The starting design was a helical minibinder of 94 residues, set against a CobQ/CobB/MinD/ParA nucleotide binding domain-containing protein from Nitrobacteraceae.

Target sequence: MHSKPVIFVVGADKGGVGKTTVTRAFLDFLDARGVSNRAFDTENEVAEGVRKRFFPERTEIVNLRDSDDQMKVFDTISGATATVIDVRAGLLSPTRQLLEDIGFLDPSRFGITIMHVLGNNQASIDELAPVAQKIAGMRHIAIGNHINDTKFAFPAGAVKIPMLSAKASEAVDRFNSGFAAFGANNQLAVLSGTVKKWLKDVFTEFDRVKLP

Starting binder sequence: SDLKELIKALIRGKNFPSVAVVILAELKKNGDEELLRSLVDFFKQFGEAEIRKEAEEDEDETEEELEAELAELDEIIAYLNKEAEEFLEALKNQ

Co-folded model of the target and the binder:
């Protein structure tokens, strides 16, 4: 039997970093590696289902400050190897404290990995040290997401998500599914091939840092 | 001290890129090249020790995987040193 259940918190304290792309690719990765998983989306105040619409059958929208929603997340944790929580922009640090207060951040009972998404800017990089201080001792993976074609360099060792072309990204978004499902759809052969290649490159980066 | 304890915690959390960022942030605050060298040496020494310890505890880890992890640490340290050199050179030219 494998180790204890693992909680993956995907987030950033800065907006505009393309966090949704990372969450979507990670869910596809877990599926590709045969890792049972469930997803929770804490974005409950903007366009409903923004992240849920890509994985509607296993994504639940939650408010982690609500005790009923806390039970929903906690009660299902043993039902899957991975529980992926996509936290609202600006809430990565406060969510860590909340999860600690309610007993979700207990390393003896749960594996915990913080997937810290960085955008193409220095302000995003500057956030790493203060966040790392607050989550000291927990697994903390820096994920650089190339959301545009700027020549920004992420710190060495960070996961590097290559830019997906705007045309491919828009096509996947209109498809309302994961990247793997779009890549398997042969109706748009060139764009599907582009997404397949991009996703394979992303999976290589996730494998390099030994995710999950 | 407090900074070295943070570095240990980051390494145990497998967030090696953040160690480089933390050390660079400290250099940018104080310009202390001696402290920089001390922290880089500590990062390398403690980082290698933790990588080797975890490899010994993981029955499935190969020697190739261990060597790759150590090489990645060296890459991160090279990045840190390059960024530190660029910052210190920029200070001299102000």
């Amino acid at each position: 039997m494998h180790s204890k259940p693992v909680i993956f918190v995907v987030g950033a304290d800065k907006g505009g970093v393309g966090k949704t792309t990372v969450t979507r690719a990670f869910l596809d990765f877990l599926d590709a590696r045969g890792v049972s998983n469930r997803a929770f989306d804490t974005e409950n105040e903007v366009a409903e289902g923004v992240r849920k619409r890509f994985f509607p059958e296993r994504t639940e929208i939650v408010n982690l400050r609500d005790s009923d929603d806390q039970m929903k997340v906690f009660d299902t944790i043993s039902g899957a190897t991975a529980t992926v929580i996509d936290v609202r922009a600006g809430l990565l640090s406060p969510t860590r404290q909340l999860l600690e207060d309610i007993g979700f951040l207990d390393p003896s009972r749960f594996g915990i990995t913080i997937m810290h998404v960085l955008g193409n800017n220095q302000a995003s990089i500057d956030e790493l040290a203060p966040v790392a201080q607050k989550i000291a001792g927990m697994r903390h993976i820096a994920i650089g997401n190339h959301i545009n074609d700027t020549k920004f360099a992420f710190p060495a060792g960070a996961v590097k998500i290559p830019m997906l072309s705007a045309k491919a990204s828009e096509a996947v978004d209109r498809f309302n599914s994961g990247f793997a499902a779009f890549g398997a759809n042969n109706q748009l052969a060139v764009l599907s091939g582009t997404v397949k290649k991009w996703l394979k490159d992303v999976f290589t980066e996730f494998d390099r840092v030994k995710l999950p | 001290s407090d900074l070295k304890e943070l570095i240990k915690a980051l390494i145990r959390g497998k967030n090696f890129p953040s160690v480089a960022v933390v050390i660079l942030a400290e250099l940018k605050k104080n310009g202390d090249e001696e402290l920089l060298r001390s922290l880089v040496d500590f990062f390398k020494q403690f980082g290698e020790a933790e990588i080797r310890k975890e490899a010994e505890e993981d029955e499935d880890e190969t020697e190739e995987e261990l060597e790759a992890e150590l090489a990645e640490l060296d890459e991160i340290i090279a990045y840190l040193n390059k960024e530190a050199e660029e910052f210190l050179e920029a200070l001299k030219n102000q």

The binder's first helix lay along target A132, Q133, A136 and G137, and the following loop met target R139 and H140. From its second helix, V21 and V22 covered a nonpolar patch formed by target I125, L128, A129 and P155. Binder P17, I76 and Y79 gathered around the target's P155–G157 loop, while binder glutamates paired with target R208 and K210.

All structures here were modeled, so every effect on binding is a prediction, not a measurement. Each candidate was made from, and compared with, the best design so far, called the template.

The first candidate, S18V, was predicted to boost binding greatly. Serine had only grazed target L128, A132 and H140, whereas valine rested against H140. Nearby, binder N15 formed hydrogen bonds to the backbone of target M138 and H140, although binder G13 lost its own bond to H140. A nonpolar side chain probably suited this partly greasy pocket and helped seat the loop. This candidate became the template.

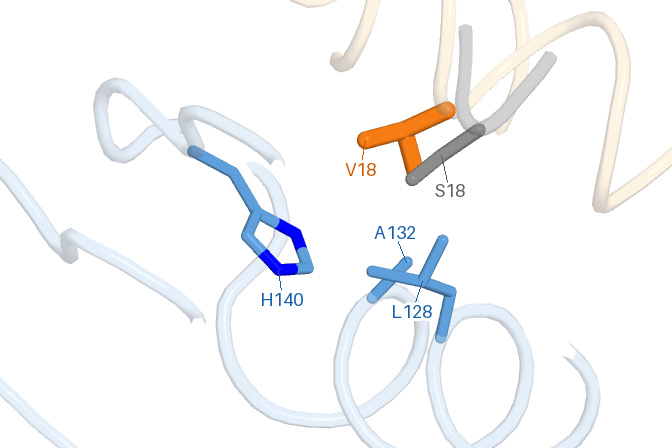
S18V beside target L128, A132 and H140, with the old side chain in gray, the new one in orange and target residues in blue. Throughout, dashed lines are the polar contacts of just the one model drawn; the description keeps to bonds found in a majority of the models.

Y79I was predicted to diminish binding sharply. Tyrosine had covered target P155 and A156, but isoleucine reached only A156. Aromatic rings stack well against proline, and losing that contact plausibly explained the drop. The template kept Y79.

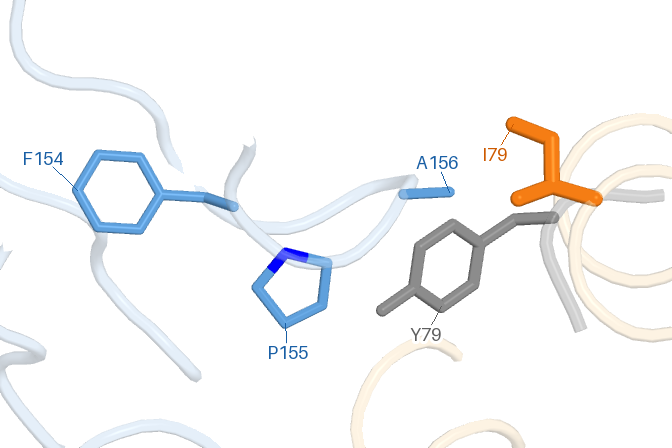
Y79I near target F154, P155 and A156.

Together, E69G and I76M diminished predicted binding and were set aside. Glycine gave up the salt bridge to target K210, and methionine held on to target A156 but lost G157. Glycine also tends to loosen a helix, though either swap could have been responsible.

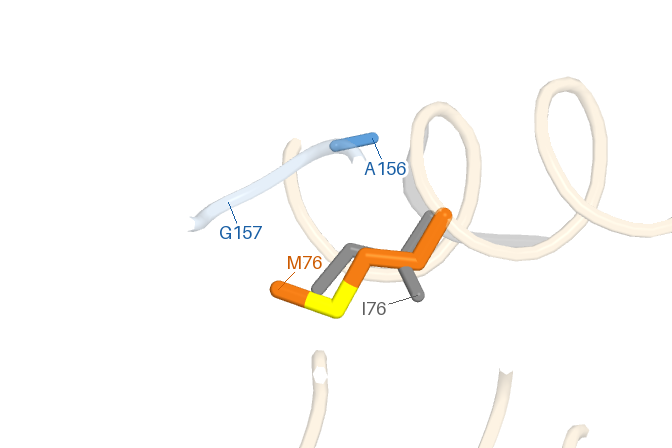
I76M beside target A156 and G157.

With V21E and Y79M, the prediction was for greatly diminished binding. Valine had nestled among target I125, L128 and P155, and tyrosine had covered P155 and A156. The candidate could not be placed reliably on the target, leaving its contacts unknown. Burying a charge and removing the ring were both plausible causes, and neither swap was kept.

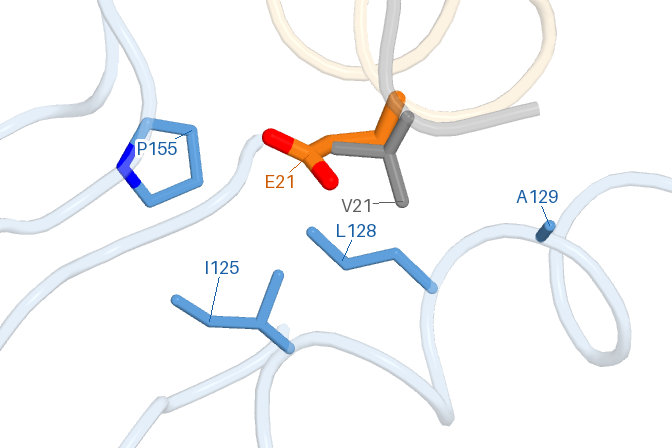
V21E with target I125, L128, A129 and P155.

P17T left predicted binding essentially unchanged. Proline had leaned on target A156, G157 and A158. Threonine touched P155 and A158 and hydrogen bonded to the backbone of that same loop. Polar groups must shed water to form such bonds, which may have canceled the benefit. The template retained proline.

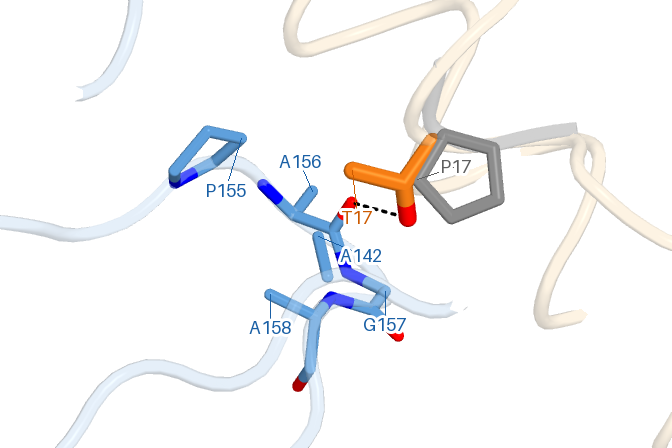
P17T beside the target loop from P155 to A158.

The candidate carrying L6F, V21A and A25V was also predicted to bind about as well as the template, and did not replace it. Phenylalanine added target A132 to the Q133 contact, V25 settled against target A129, and binder K28 gained a salt bridge to target D126. Meanwhile, A21 kept target L128 but lost I125 and P155, and binder L10 and P17 also gave up some contact. Gains and losses may have balanced.

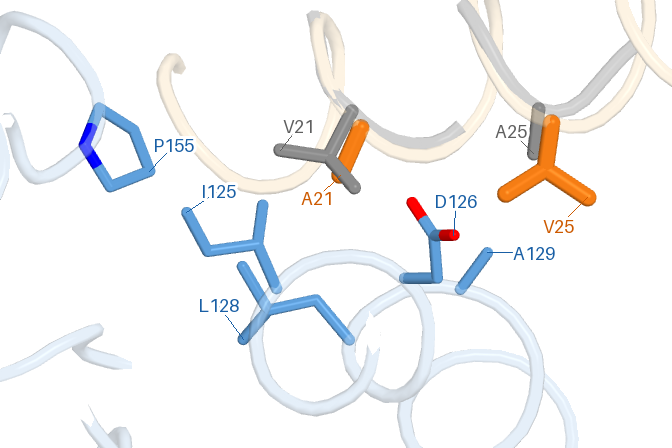
V21A and A25V near target I125, D126, L128, A129 and P155.

E75I made no appreciable difference to predicted binding and was not adopted. Both side chains merely skimmed target A156, so the added hydrophobicity apparently found little surface to cover.

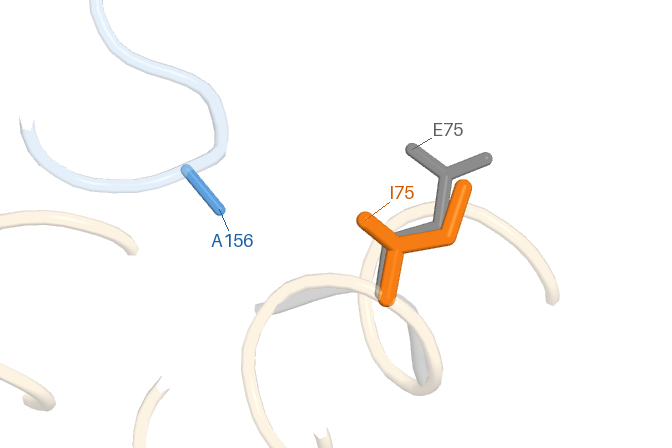
E75I near target A156.

For Y79W, predicted binding held steady, and tyrosine stayed in the template. Tryptophan covered target P155 and A156 just as tyrosine had. Set beside the isoleucine result, this suggested that a broad aromatic face mattered more than the tyrosine hydroxyl.

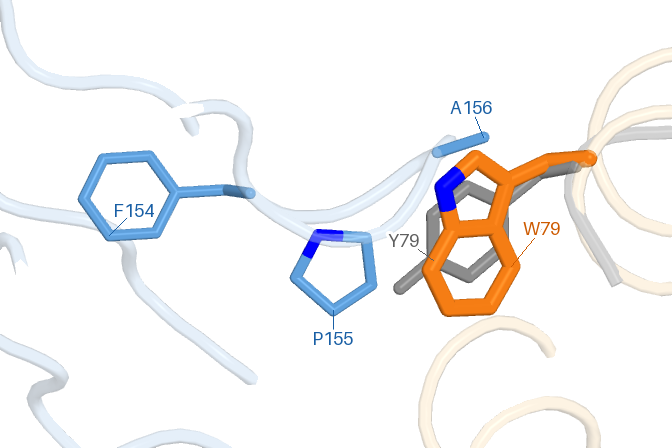
Y79W near target F154, P155 and A156.

Combining P17V with V18F was predicted to diminish binding. V17 touched target P155 and G157 but lacked proline's contacts with A156 and A158. F18 reached beyond target H140 to L128, A132 and A142. Despite further gains elsewhere, binder V21 lost target I125 and P155. The bulky ring may have nudged the helix out of place, but its effect was not separated from that of V17. The template was unchanged.

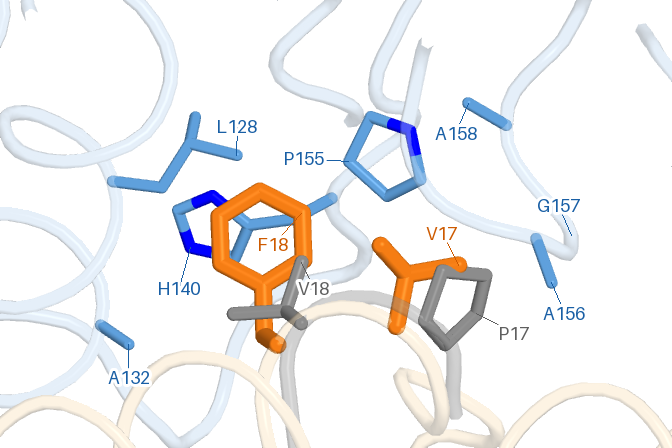
V18F and P17V with target L128, A132, H140 and the P155–A158 loop.

A9T and V19T together were predicted to boost binding. Alanine had only brushed target A136 and G137, while the larger threonine sat against A136. Position 19 made no lasting contact with either side chain, and binder L10 and P17 lost their contacts with target A132 and A156, respectively. A closer fit at position 9 may have helped, though the contacts did not settle the matter. Both swaps entered the template.

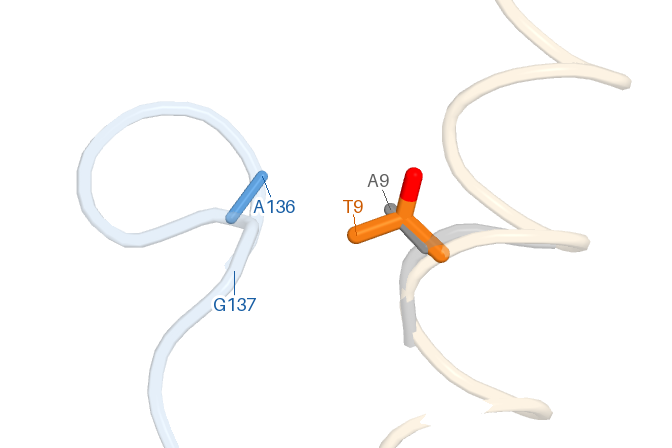
A9T beside target A136 and G137.

The combination of K8A, G13N and E75A boosted predicted binding. Where glycine had made no stable contact, asparagine hydrogen bonded to the backbone of target A136 and lay against M138. Position 8 stayed clear of the target, and position 75 still only grazed target A156. The asparagine offered the most visible explanation, but the alanines could also have steadied their helices. All three swaps were carried forward.

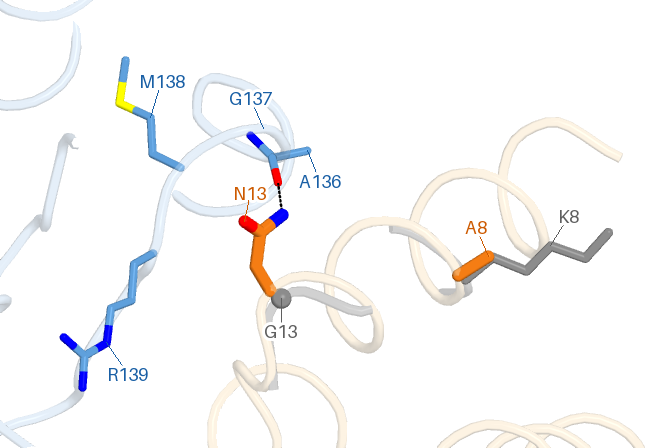
G13N and K8A with target A136, G137, M138 and R139.

D2P with E50R had no clear effect on predicted binding, and the template stood. Neither position engaged the target before or after. The salt bridge from binder E69 to target K210 disappeared, hinting that this pairing was dispensable.

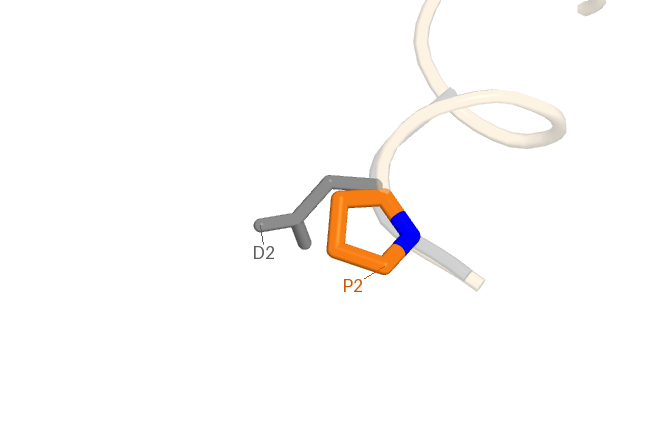
D2P, with no target residue close enough to be drawn.

A candidate with N15D, V18D and V22F was predicted to diminish binding severely and was discarded. In the template, N15 bonded to the backbone of target M138 and H140, V18 met H140, and V22 met A129. No trustworthy binding arrangement emerged for the candidate. Aspartate cannot donate hydrogen bonds as asparagine does, a charge at position 18 would face a partly nonpolar pocket, and phenylalanine might crowd target A129. Any of these could have contributed.

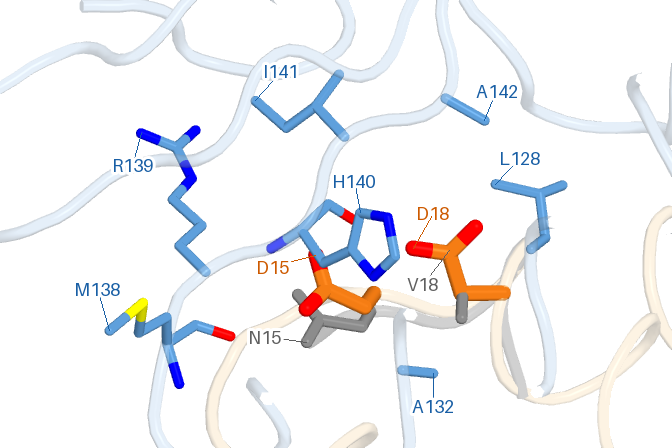
N15D and V18D laid onto the template's pose, near target L128, A132 and M138–A142.

Predicted binding stayed level with L6Y, N13F and V18I, so the template was retained. Tyrosine kept the contact with target Q133, bonded to its backbone and reached A136. Phenylalanine traded the hydrogen bond to target A136 for contact along G137, M138 and R139, and isoleucine added target L128 to H140. Broader contact thus brought no evident net gain.

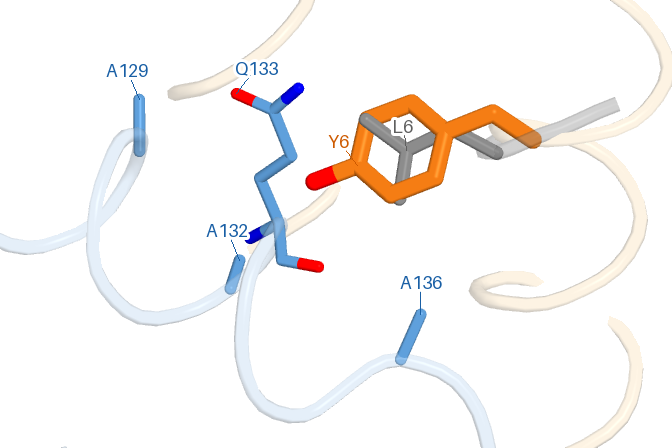
L6Y near target A129, A132, Q133 and A136.

P17S paired with I76P was predicted to diminish binding greatly and was not kept. Serine preserved the contact with target G157. At position 76, isoleucine had covered target A156 and G157, but proline scarcely reached A156. Proline within a helix breaks backbone hydrogen bonding, making I76P the likelier cause, although it was not tested alone.

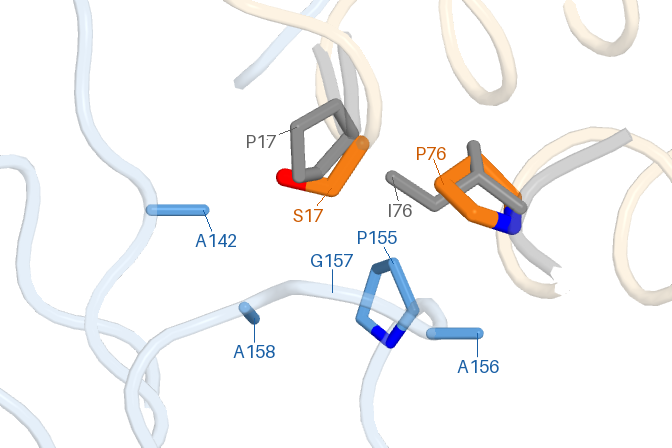
P17S and I76P near target A142 and the P155–A158 loop.

The best design overall carried K8A, A9T, G13N, S18V, V19T and E75A. It was predicted to bind far better than the starting design, with a confidently modeled interface.

Final binder sequence: SDLKELIATLIRNKNFPVTAVVILAELKKNGDEELLRSLVDFFKQFGEAEIRKEAEEDEDETEEELEAELAELDAIIAYLNKEAEEFLEALKNQ

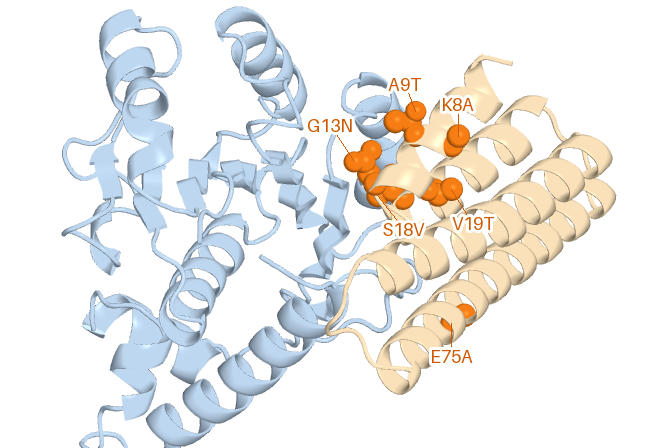
The final complex, with the target in pale blue, the binder in pale orange and side chains that differ from the start as orange spheres.

Against this target, the predictions favored a compact nonpolar side chain at binder position 18, facing target H140, and an aromatic ring at position 79, over target P155 and A156. These preferences rested on single swaps. Evidence from combined swaps supported keeping N15 for hydrogen bonds to the target backbone, small hydrophobic residues at 21 and 22 for the patch around target L128 and A129, and I76 against target A156 and G157. T9 and N13, beside target A136, each arrived in a favored combination, while position 17 accepted proline or threonine. Binder E69 and E72 complemented target K210 and R208, though the E69 bridge appeared optional.

The predictions argued against losing the ring at 79 and, less directly, against acidic residues at 15, 18 or 21, a bulky ring at 18 or 22, and glycine or proline within the fourth helix. They favored a close fit over simply adding contacts.